Target: 3-keto-disaccharide hydrolase domain-containing protein, from the PVC group (possibly one domain of it).

Target sequence, numbered from 1 along the chain: MDDRKLLESGPRSKRLFTNFALHVEFLLPFKPEGRGQDRANSGVYLQDRYEVQVLDSFGLKGLNNECGAIYGKTAPSVNMCFPPLQWQTYDANFQAAQFNGDGKKIKNALVTLRHNGVIVLDRVEINGPTGGGKPESPAGGAIQLQGHGNPVFYRNIWIVPKD

Starting nanobody sequence, numbered the same way: QVQLQESGGGLEQPGGSLRLSCATSGVTYNILDIGWYRQAPGKQRELVATFLKGIRPKYADFVEGRFTISRDNAKNTVYLQMNGLRPEDTAVYYCHAKEATRTPGKNIDYWGQGTQVTVSS

The predicted pose of the binder on its target:
């Protein structure tokens, strides 16, 4: 009846990361009544700043608000989303934004994302935080999983620092 | 085609309340954000409140818990409940929607015509 319960932010790493490789597996719930962003919406935040969208996008166009996107910024090059109730994988290689001695950004963050084994973001520059992301800075940031309504299940999460 | 029509602006006293409405049409599942911006005379347009991912409210810091964004999908309407109004809230308030795309760096913005909110000093 009242499924408007907002999930709190999901698990957040205790350690902060700058450059890293990330592997995560997720399982989307089946939500047949949901449409668009209401279908199993979740996300993987890189450094609390940049959201890689997690959504039941099976059969959709692969817009920049759908599974595999940098939310609102870059669409996946191909929609590799599996149907709900199947385990899926993200493998990301992430290079943090770089700042000079005056605190000015001199390089954007850079991400390569494999979705179910296929590169869907190939060395994509991220020019700033996604919606809901924290401000950019030279400091490292956490990896955070977020939920919206029906929880997405996550397993086998590992992070390899590349500093 | 997305169309946005604001209403509910007006004159109010400090500490008062107003409810803004944005009638929407053509809004699809392709929306990144939908919500409210404002522009005071001589200032840049600034975010007030929006639904991130179409579902999660986000507020500017200056809101300080005084405003609440909501929506009624049956009426295709997005609301901004404004409580505890202050003279600095005086501005034209715009309904805004941002549409998702496949084109890198090119999201499409839609704006309503605006509704004036004036809070007496």
């Amino acid at each position: 009846m009242d499924d408007r319960k907002l999930l709190e932010s999901g698990p957040r790493s205790k350690r902060l990361f700058t450059n890293f490789a990330l592997h995560v597996e997720f399982l989307l719930p089946f939500k047949p009544e949901g449409r668009g962003q209401d279908r199993a919406n979740s996300g993987v935040y890189l450094q609390d700043r940049y959201e890689v969208q997690v959504l039941d996008s099976f059969g959709l166009k692969g817009l920049n608000n759908e599974c595999g996107a940098i939310y609102g910024k870059t669409a996946p090059s191909v929609n590799m989303c599996f149907p709900p109730l199947q385990w899926q994988t993200y493998d990301a290689n992430f290079q943090a934004a770089q700042f000079n001695g005056d605190g000015k950004k001199i390089k954007n963050a850079l991400v390569t994302l494999r979705h179910n084994g296929v590169i869907v973001l190939d060395r994509v520059e991220i020019n700033g935080p996604t919606g809901g992301g924290k401000p950019e800075s030279p400091a490292g940031g956490a990896i955070q999983l977020q939920g919206h309504g029906n929880p997405v299940f996550y397993r086998n999460i590992w992070i390899v620092p590349k500093d | 085609q997305v169309q946005l029509q604001e209403s509910g602006g007006g004159l109010e006293q400090p500490g008062g309340s107003l409810r803004l409405s944005c009638a929407t049409s053509g809004v699809t599942y392709n929306i990144l954000d939908i919500g409210w911006y404002r522009q005071a005379p001589g200032k840049q347009r600034e975010l007030v409140a929006t639904f991130l991912k179409g579902i999660r409210p986000k507020y500017a810091d200056f809101v300080e818990g005084r405003f609440t964004i909501s929506r009624d999908n049956a009426k295709n309407t997005v609301y901004l409940q404004m409580n505890g109004l202050r003279p600095e809230d005086t501005a034209v308030y715009y309904c805004h929607a941002k549409e998702a795309t496949r084109t890198p760096g090119k999201n499409i913005d839609y704006w309503g015509q605006g509704t004036q909110v004036t809070v007496s000093s």

Everything said here about structure and binding is inferred by computation; none of it has been observed in an experiment.

## Trial 1: L32P, K53Y and R102K

Sort this candidate into one of three bins: stronger binder, weaker binder, or no change. L32P is in CDR1, K53Y in CDR2 and R102K in CDR3.

Prediction: Weaker binder, by a wide margin, so the starting design remains the current lead. There, the binder's Leu32 lies against the target's Asn65, Tyr71 and Gly72. Lys53 forms a salt bridge with Glu51 and hydrogen bonds to Asn41, Gln53 and the backbone of Ser42. Arg102 reaches the backbone of Lys61, Gly62, Pro76 and Ser77. The candidate has no reliably modelled bound arrangement, so its new contacts are unknown. One plausible factor is that tyrosine at 53 has no positive charge to pair with Glu51, but the three mutations can't be separated.

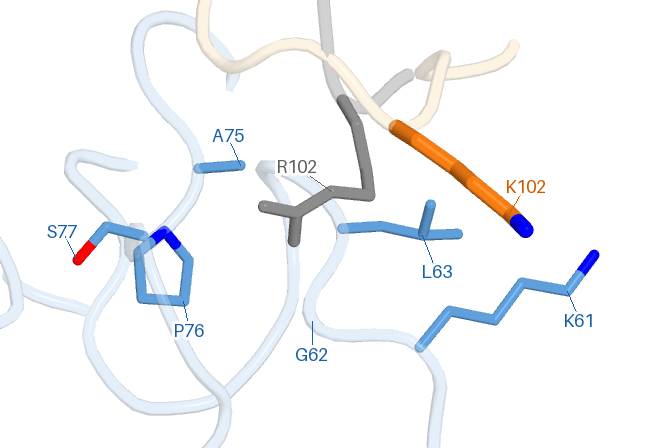
R102K modelled onto the earlier pose, with the old side chain in gray, the new one in orange and target residues, including Lys61, Gly62, Pro76 and Ser77, in blue. The close-ups each come from a single predicted structure, whose polar contacts are dashed; the text goes by what most predictions agree on, which may be fewer bonds.

## Trial 2: Y29V, R102G and G105T

Relative to the current lead, would Y29V in CDR1, with R102G and G105T in CDR3, be expected to raise or lower binding to the target?

Prediction: Lower it, most likely, and by a lot. The lead is unchanged. Its Tyr29 rests on the target's Arg35 and Gly36, its Arg102 holds a run of target backbone and touches Leu63, and its Gly105 only grazes Lys73. Again no dependable bound pose emerges. Glycine has no side chain to replace arginine's hydrogen bonds, which probably hurts, though Y29V and G105T may contribute too.

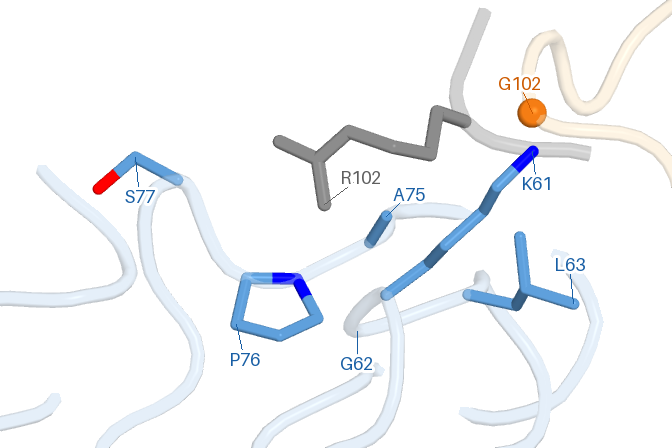
R102G, with the target's Lys61, Gly62, Leu63, Pro76 and Ser77 nearby.

## Trial 3: I55V, P104Y and G105A

How is the predicted favourability of binding affected by I55V in CDR2 together with P104Y and G105A in CDR3?

Prediction: It goes down, plainly but not drastically, and the lead stays put. Tyr104 actually gains something: a backbone-to-backbone hydrogen bond with the target's Lys73, and packing against it, where Pro104 had only a light touch. Elsewhere, Val55 makes less of His148 than Ile55 did, Ala105 loses its slight contact, and Thr101 gives up one of its two hydrogen bonds with Asn64. Arg102 gains a backbone bond with Ala75 but loses its hold on Lys61 and Leu63. The likely reading is that the losses outweigh the gains.

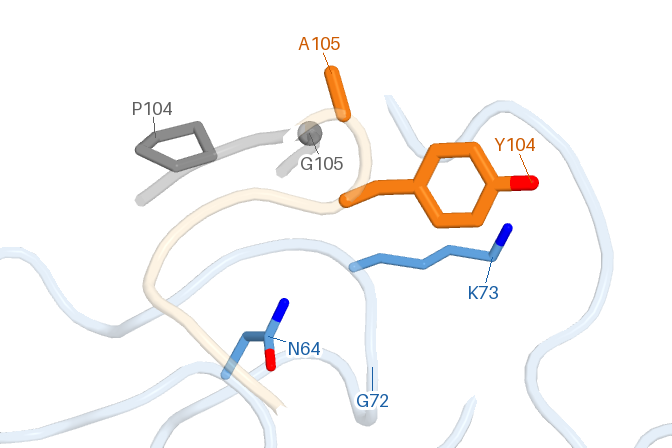
P104Y and G105A, with the earlier binder laid onto the new pose, beside the target's Asn64, Gly72 and Lys73.

## Trial 4: L52F, R56T and K58M

Does this trio of CDR2 mutations, L52F, R56T and K58M, disrupt the binder's predicted association with the target?

Prediction: No, association is promoted, and all three mutations carry forward into a new lead. Leu52 touched only the target's Gly131, whereas Phe52 also covers Tyr71 and His148. Arg56 had little to do beyond grazing Gln146; Thr56 hydrogen bonds to His148. Lys58 had no steady partner, and Met58 now sits against Arg4 and Leu7. Phenylalanine's larger aromatic surface probably helps, but the trial doesn't show how the credit divides.

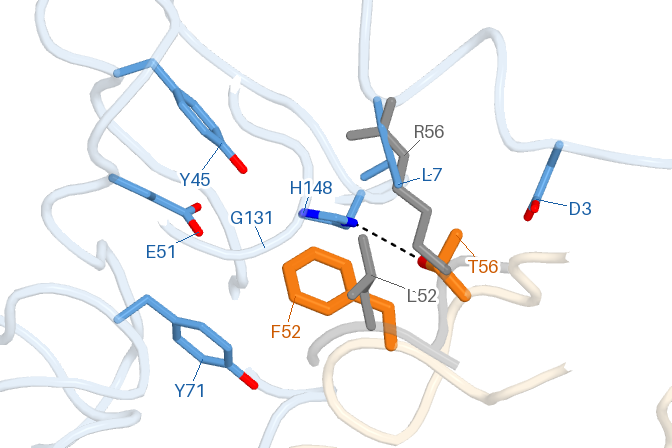
L52F and R56T, shown with target residues including Tyr71, Gly131 and His148.

## Trial 5: T56Y and T103E

Sort the next candidate, with T56Y in CDR2 and T103E in CDR3, into one of three bins: stronger binder, weaker binder, or no change.

Prediction: Stronger binder, by a clear step. Both mutations join the lead. Tyr56 swaps threonine's hydrogen bond to the target's His148 for packing against that same residue. Around it, Lys53 picks up Gln37 and Ile55 picks up Asp38, while Phe52, Lys53 and Ile55 all let go of His148. Tyrosine's broad ring may suit His148 better than small threonine does. Position 103 has no steady contact before or after, so the contacts say nothing about what glutamate adds.

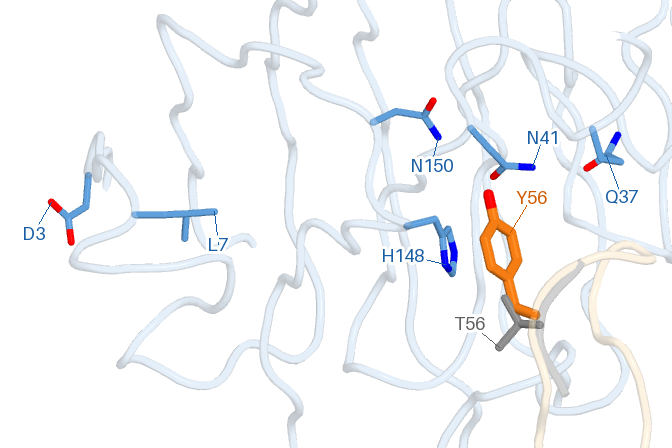
T56Y, with target residues including Gln37, Asn41 and His148.

## Trial 6: N30L, R102H and N107Y

Relative to the current lead, would N30L in CDR1, with R102H and N107Y in CDR3, be expected to raise or lower binding?

Prediction: Lower it, most likely, and severely; none of the three is kept. In the lead, Asn30 lies on the target's Leu63, Arg102 bonds to several backbone positions, and Asn107 hydrogen bonds to Asn64 and to the backbone of Gly72. The candidate yields no trustworthy bound pose. Histidine is shorter than arginine, and tyrosine is much bulkier than asparagine, so both CDR3 sites may lose their polar contacts. That remains an inference.

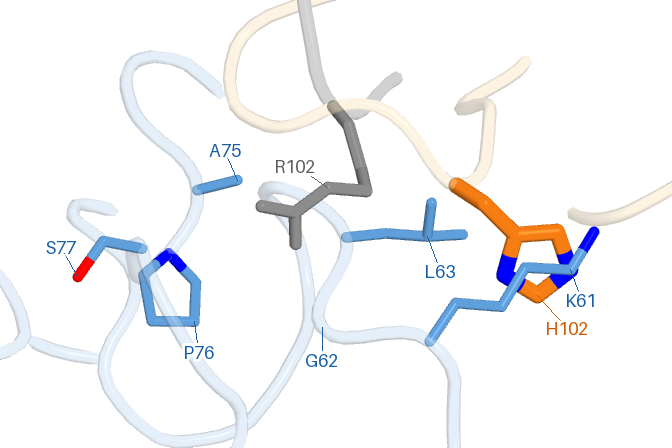
R102H modelled onto the earlier pose, near the target's Lys61, Gly62, Ala75, Pro76 and Ser77.

## Trial 7: L32W, K53D and G105W

How is the predicted favourability of binding affected by L32W in CDR1, K53D in CDR2 and G105W in CDR3?

Prediction: It goes down sharply, and the lead stands. Its Lys53 still pairs with the target's Glu51, bonds to Asn41, Gln53 and the backbone of Ser42, and lies against Gln37, Asn41 and Tyr71. Aspartate reverses the charge, so attraction to Glu51 would probably become repulsion. The two tryptophans also add bulk where Leu32 meets Asn65, Tyr71 and Gly72, and where Gly105 skims Lys73. With no reliable pose, their shares can't be told apart.

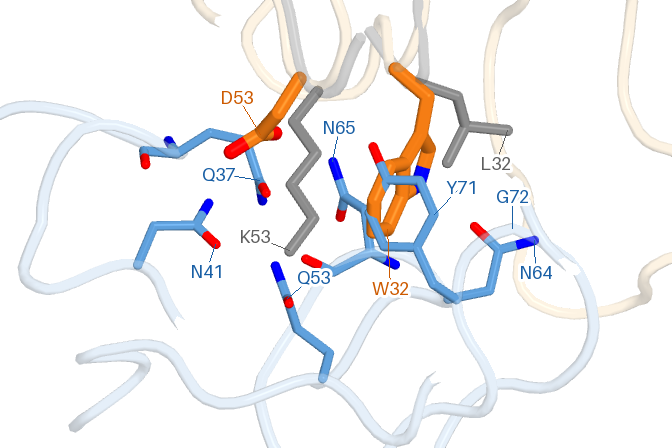
L32W and K53D modelled onto the earlier pose, with target residues including Asn41, Gln53, Asn65 and Tyr71.

## Trial 8: N30W and K53Y

Does pairing N30W in CDR1 with K53Y in CDR2 disrupt the binder's predicted association with the target?

Prediction: Yes, association is badly disrupted, so neither mutation is adopted. Asn30 makes a modest contact with the target's Leu63, while Lys53 is among the busiest residues in the lead. Tyrosine can still form hydrogen bonds, but it can't supply the positive charge that meets Glu51, a likely part of the problem. No bound arrangement is modelled with confidence, and N30W could be just as much to blame.

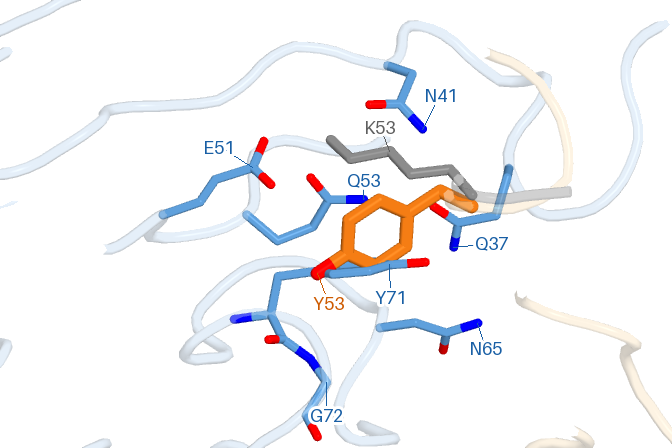
K53Y modelled onto the earlier pose, with target residues including Asn41, Glu51, Gln53 and Tyr71.

## Trial 9: D33E, T101N and P104A

Sort this candidate, with D33E in CDR1 and T101N and P104A in CDR3, into one of three bins: stronger binder, weaker binder, or no change.

Prediction: Stronger binder, again by a clear step, and all three mutations enter the lead. Ala104 forms a backbone-to-backbone hydrogen bond with the target's Lys73 and packs against it, where Pro104 only brushed it. Asn101 keeps both of threonine's hydrogen bonds with Asn64, and position 33 has no steady contact either way. Arg102 gains a backbone bond with Ala75 but loses Lys61, Leu63 and Ser77. The Lys73 contact may help, yet Tyr104 made it too in a weaker candidate, so it can't be the whole story.

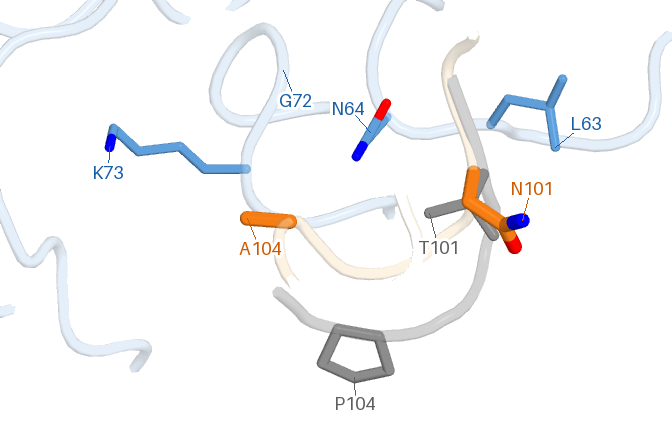
T101N and P104A, beside the target's Leu63, Asn64, Gly72 and Lys73.

## Trial 10: I55V, M58D and N101E

Relative to the current lead, would I55V and M58D in CDR2, plus N101E in CDR3, be expected to raise or lower binding?

Prediction: Lower it, most likely, and by a wide margin. The lead is retained. Val55 loses Ile55's contacts with the target's Gln37 and Asp38, plausibly because it is smaller. Asp58 drops Met58's light touches on Arg4 and Gly132. Glu101 keeps both hydrogen bonds with Asn64, so the listed contacts give no reason to fault it, or to clear it.

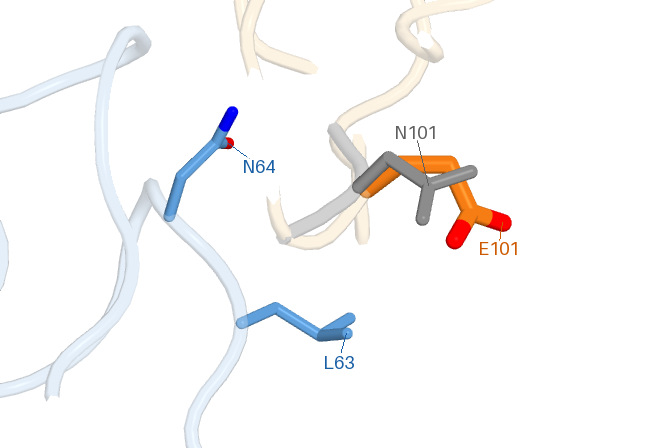
N101E, with the target's Leu63 and Asn64.

## Trial 11: P57L, R102L and E103W

How is the predicted favourability of binding affected by P57L in CDR2 together with R102L and E103W in CDR3?

Prediction: It goes down a long way, and the mutations are dropped. Leu102 keeps the backbone bond with the target's Ala75 and the packing there, but loses arginine's hydrogen bonds to the backbone of Gly62 and Pro76. That fits leucine's nonpolar side chain. Trp103 touches Asn64 and Lys73 as lightly as Glu103 did, and Leu57 merely trades a faint contact with Lys5 for one with Leu7. Ile55 also loses Gln37 and Asp38, so the damage isn't confined to one site.

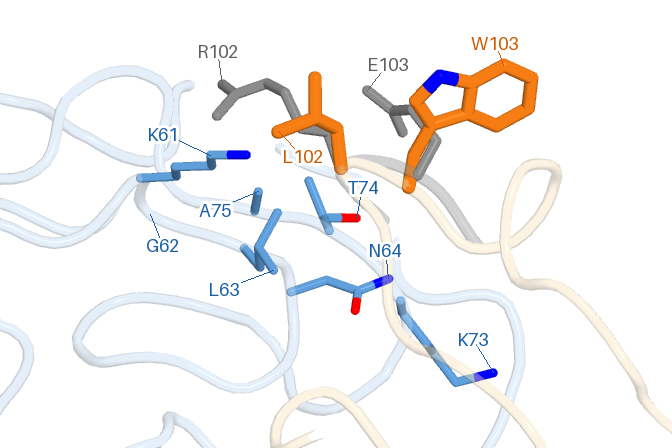
R102L and E103W, with target residues including Gly62, Asn64, Lys73 and Ala75.

## Trial 12: Y29D and E103P

Does combining Y29D in CDR1 with E103P in CDR3 disrupt the binder's predicted association with the target?

Prediction: Yes, association is strongly disrupted, and the lead holds. Tyr29 covers the target's Arg35 and Gly36; Asp29 only skims Arg35, despite the opposite charges. The likely reason is that aspartate is too small to replace the aromatic ring. Pro103 loses glutamate's faint contacts, and Asn30, Ala100 and Asn101 each lose a contact as well. Which mutation sets this off is unresolved.

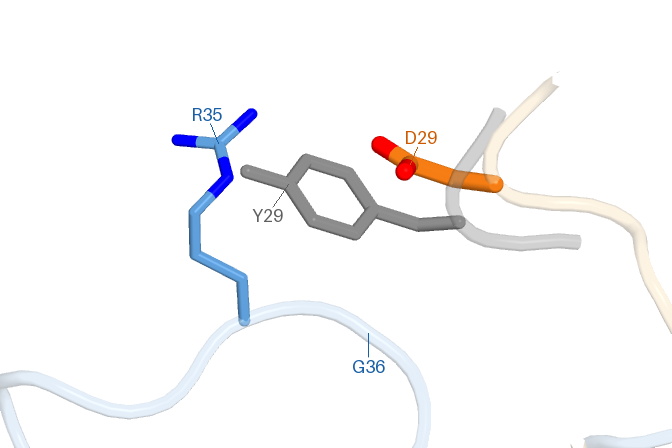
Y29D, beside the target's Arg35 and Gly36.

## Trial 13: Y29E, Y56L and R102Q

Sort this candidate, with Y29E in CDR1, Y56L in CDR2 and R102Q in CDR3, into one of three bins: stronger binder, weaker binder, or no change.

Prediction: Weaker binder, plainly though not drastically, so the lead is unchanged. Glu29 keeps the contacts with the target's Arg35 and Gly36. Leu56, however, loses Tyr56's hydrogen bond to the backbone of His148 and most of its packing there, as expected when a nonpolar side chain replaces a polar aromatic one. Gln102 keeps only the backbone bond with Ala75, giving up Gly62 and Pro76.

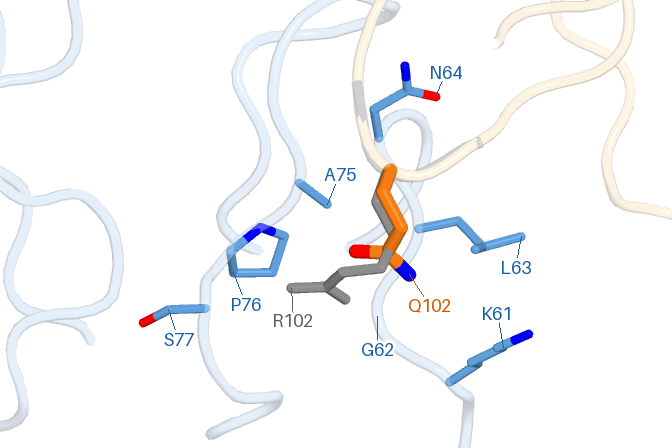
R102Q, with target residues including Gly62, Ala75 and Pro76.

## Trial 14: K53A, Y56Q and R102Y

Relative to the current lead, would K53A and Y56Q in CDR2, with R102Y in CDR3, be expected to raise or lower binding?

Prediction: Lower it, most likely, and drastically; nothing is carried forward. The candidate alters three well-connected residues at once: Lys53, with its salt bridge to the target's Glu51 and hydrogen bonds to Asn41, Gln53 and His148; Tyr56 on His148; and Arg102 on Gly62, Ala75 and Pro76. Alanine is small and uncharged, so the salt bridge would go. No firm pose is available to show what else changes.

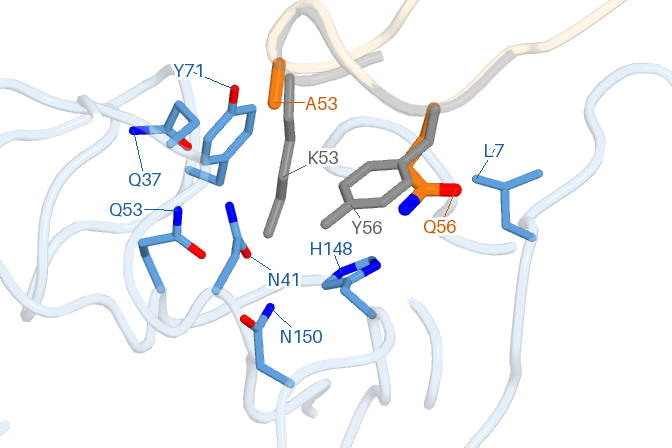
K53A and Y56Q modelled onto the earlier pose, with target residues including Asn41, Gln53, Tyr71 and His148.

## Trial 15: Y29P, A104S and N107G

How is the predicted favourability of binding affected by Y29P in CDR1 with A104S and N107G in CDR3?

Prediction: It goes down heavily, and the lead remains in place. Pro29 has no steady contact with the target, Ser104 loses the backbone bond with Lys73, and Gly107 keeps only a faint touch on Gly72. Glycine lacks the side chain that let Asn107 bond to Asn64 and Gly72, a probable contributor. New hydrogen bonds from Lys53 to Gln146 and from Arg102 to Lys61 don't appear to compensate.

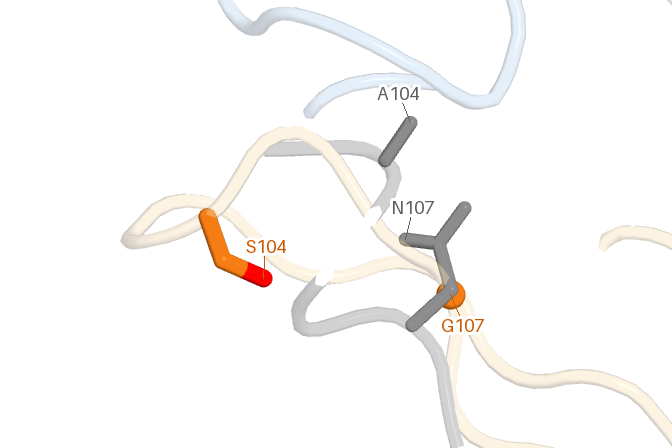
A104S and N107G, with the earlier binder laid onto the new pose and no target residue close enough to be drawn.

## Trial 16: M58K and A104P

Does M58K in CDR2, together with A104P in CDR3, disrupt the binder's predicted association with the target?

Prediction: Yes, association is greatly disrupted, and the lead stays as it is. Both mutations restore the starting residues. Lys58 loses Met58's light touches on the target's Arg4 and Gly132, and Pro104 returns to grazing Lys73 without the backbone bond. Arg102 recovers Lys61 and Leu63 but loses its backbone bond with Ala75. The loss at Lys73 probably matters, though the size of the drop is more than these contacts explain.

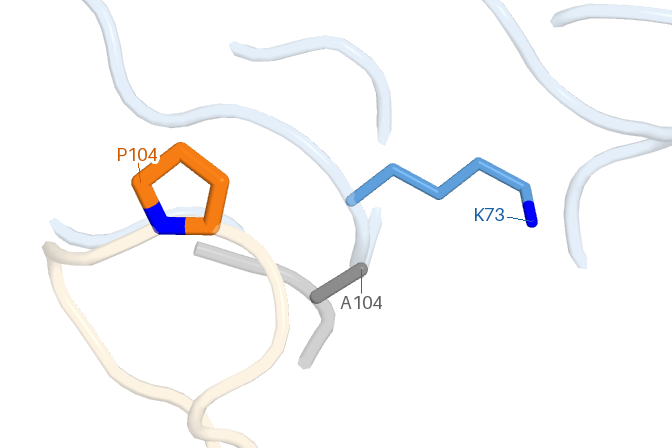
A104P, with the earlier binder laid onto the new pose, beside the target's Lys73.

## The final lead

The best design overall is the lead from trial 9, predicted to be far better than the start. It carries D33E, L52F, R56Y, K58M, T101N, T103E and P104A.

Final sequence: QVQLQESGGGLEQPGGSLRLSCATSGVTYNILEIGWYRQAPGKQRELVATFFKGIYPMYADFVEGRFTISRDNAKNTVYLQMNGLRPEDTAVYYCHAKEANREAGKNIDYWGQGTQVTVSS

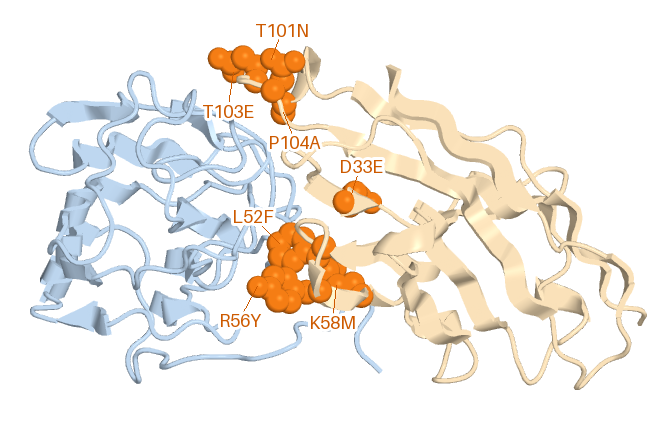
The whole final complex, with the target in pale blue, the binder in pale orange and the side chains that differ from the start as orange spheres.

## What this target wants from a binder

The predictions favor a long, positively charged side chain at 53, facing the target's Glu51 and its polar neighbors. Tyrosine, aspartate and alanine all accompany large drops. They also favor arginine at 102, reaching the backbone of Gly62 and Pro76; lysine, glycine, histidine, leucine, glutamine and tyrosine all appear in weaker candidates. Because every one of these swaps came with others, the evidence is consistent but not isolated.

Aromatic residues look favorable at 29, 52 and 56, against Arg35 and Gly36, Tyr71 and Gly131, and His148 respectively. Asparagine suits 107, where it bonds to Asn64 and Gly72, and alanine at 104 belongs to the best design. The modest residues Asn30, Leu32, Ile55 and Gly105 are also best left alone, since no replacement tried there comes out ahead.

What to avoid, on this evidence, is removing charge at 53 or 102, putting a charged residue back at 58, or returning proline to 104. A preserved contact is no guarantee either: Glu101 keeps its bonds to Asn64 in a candidate that still falls far behind.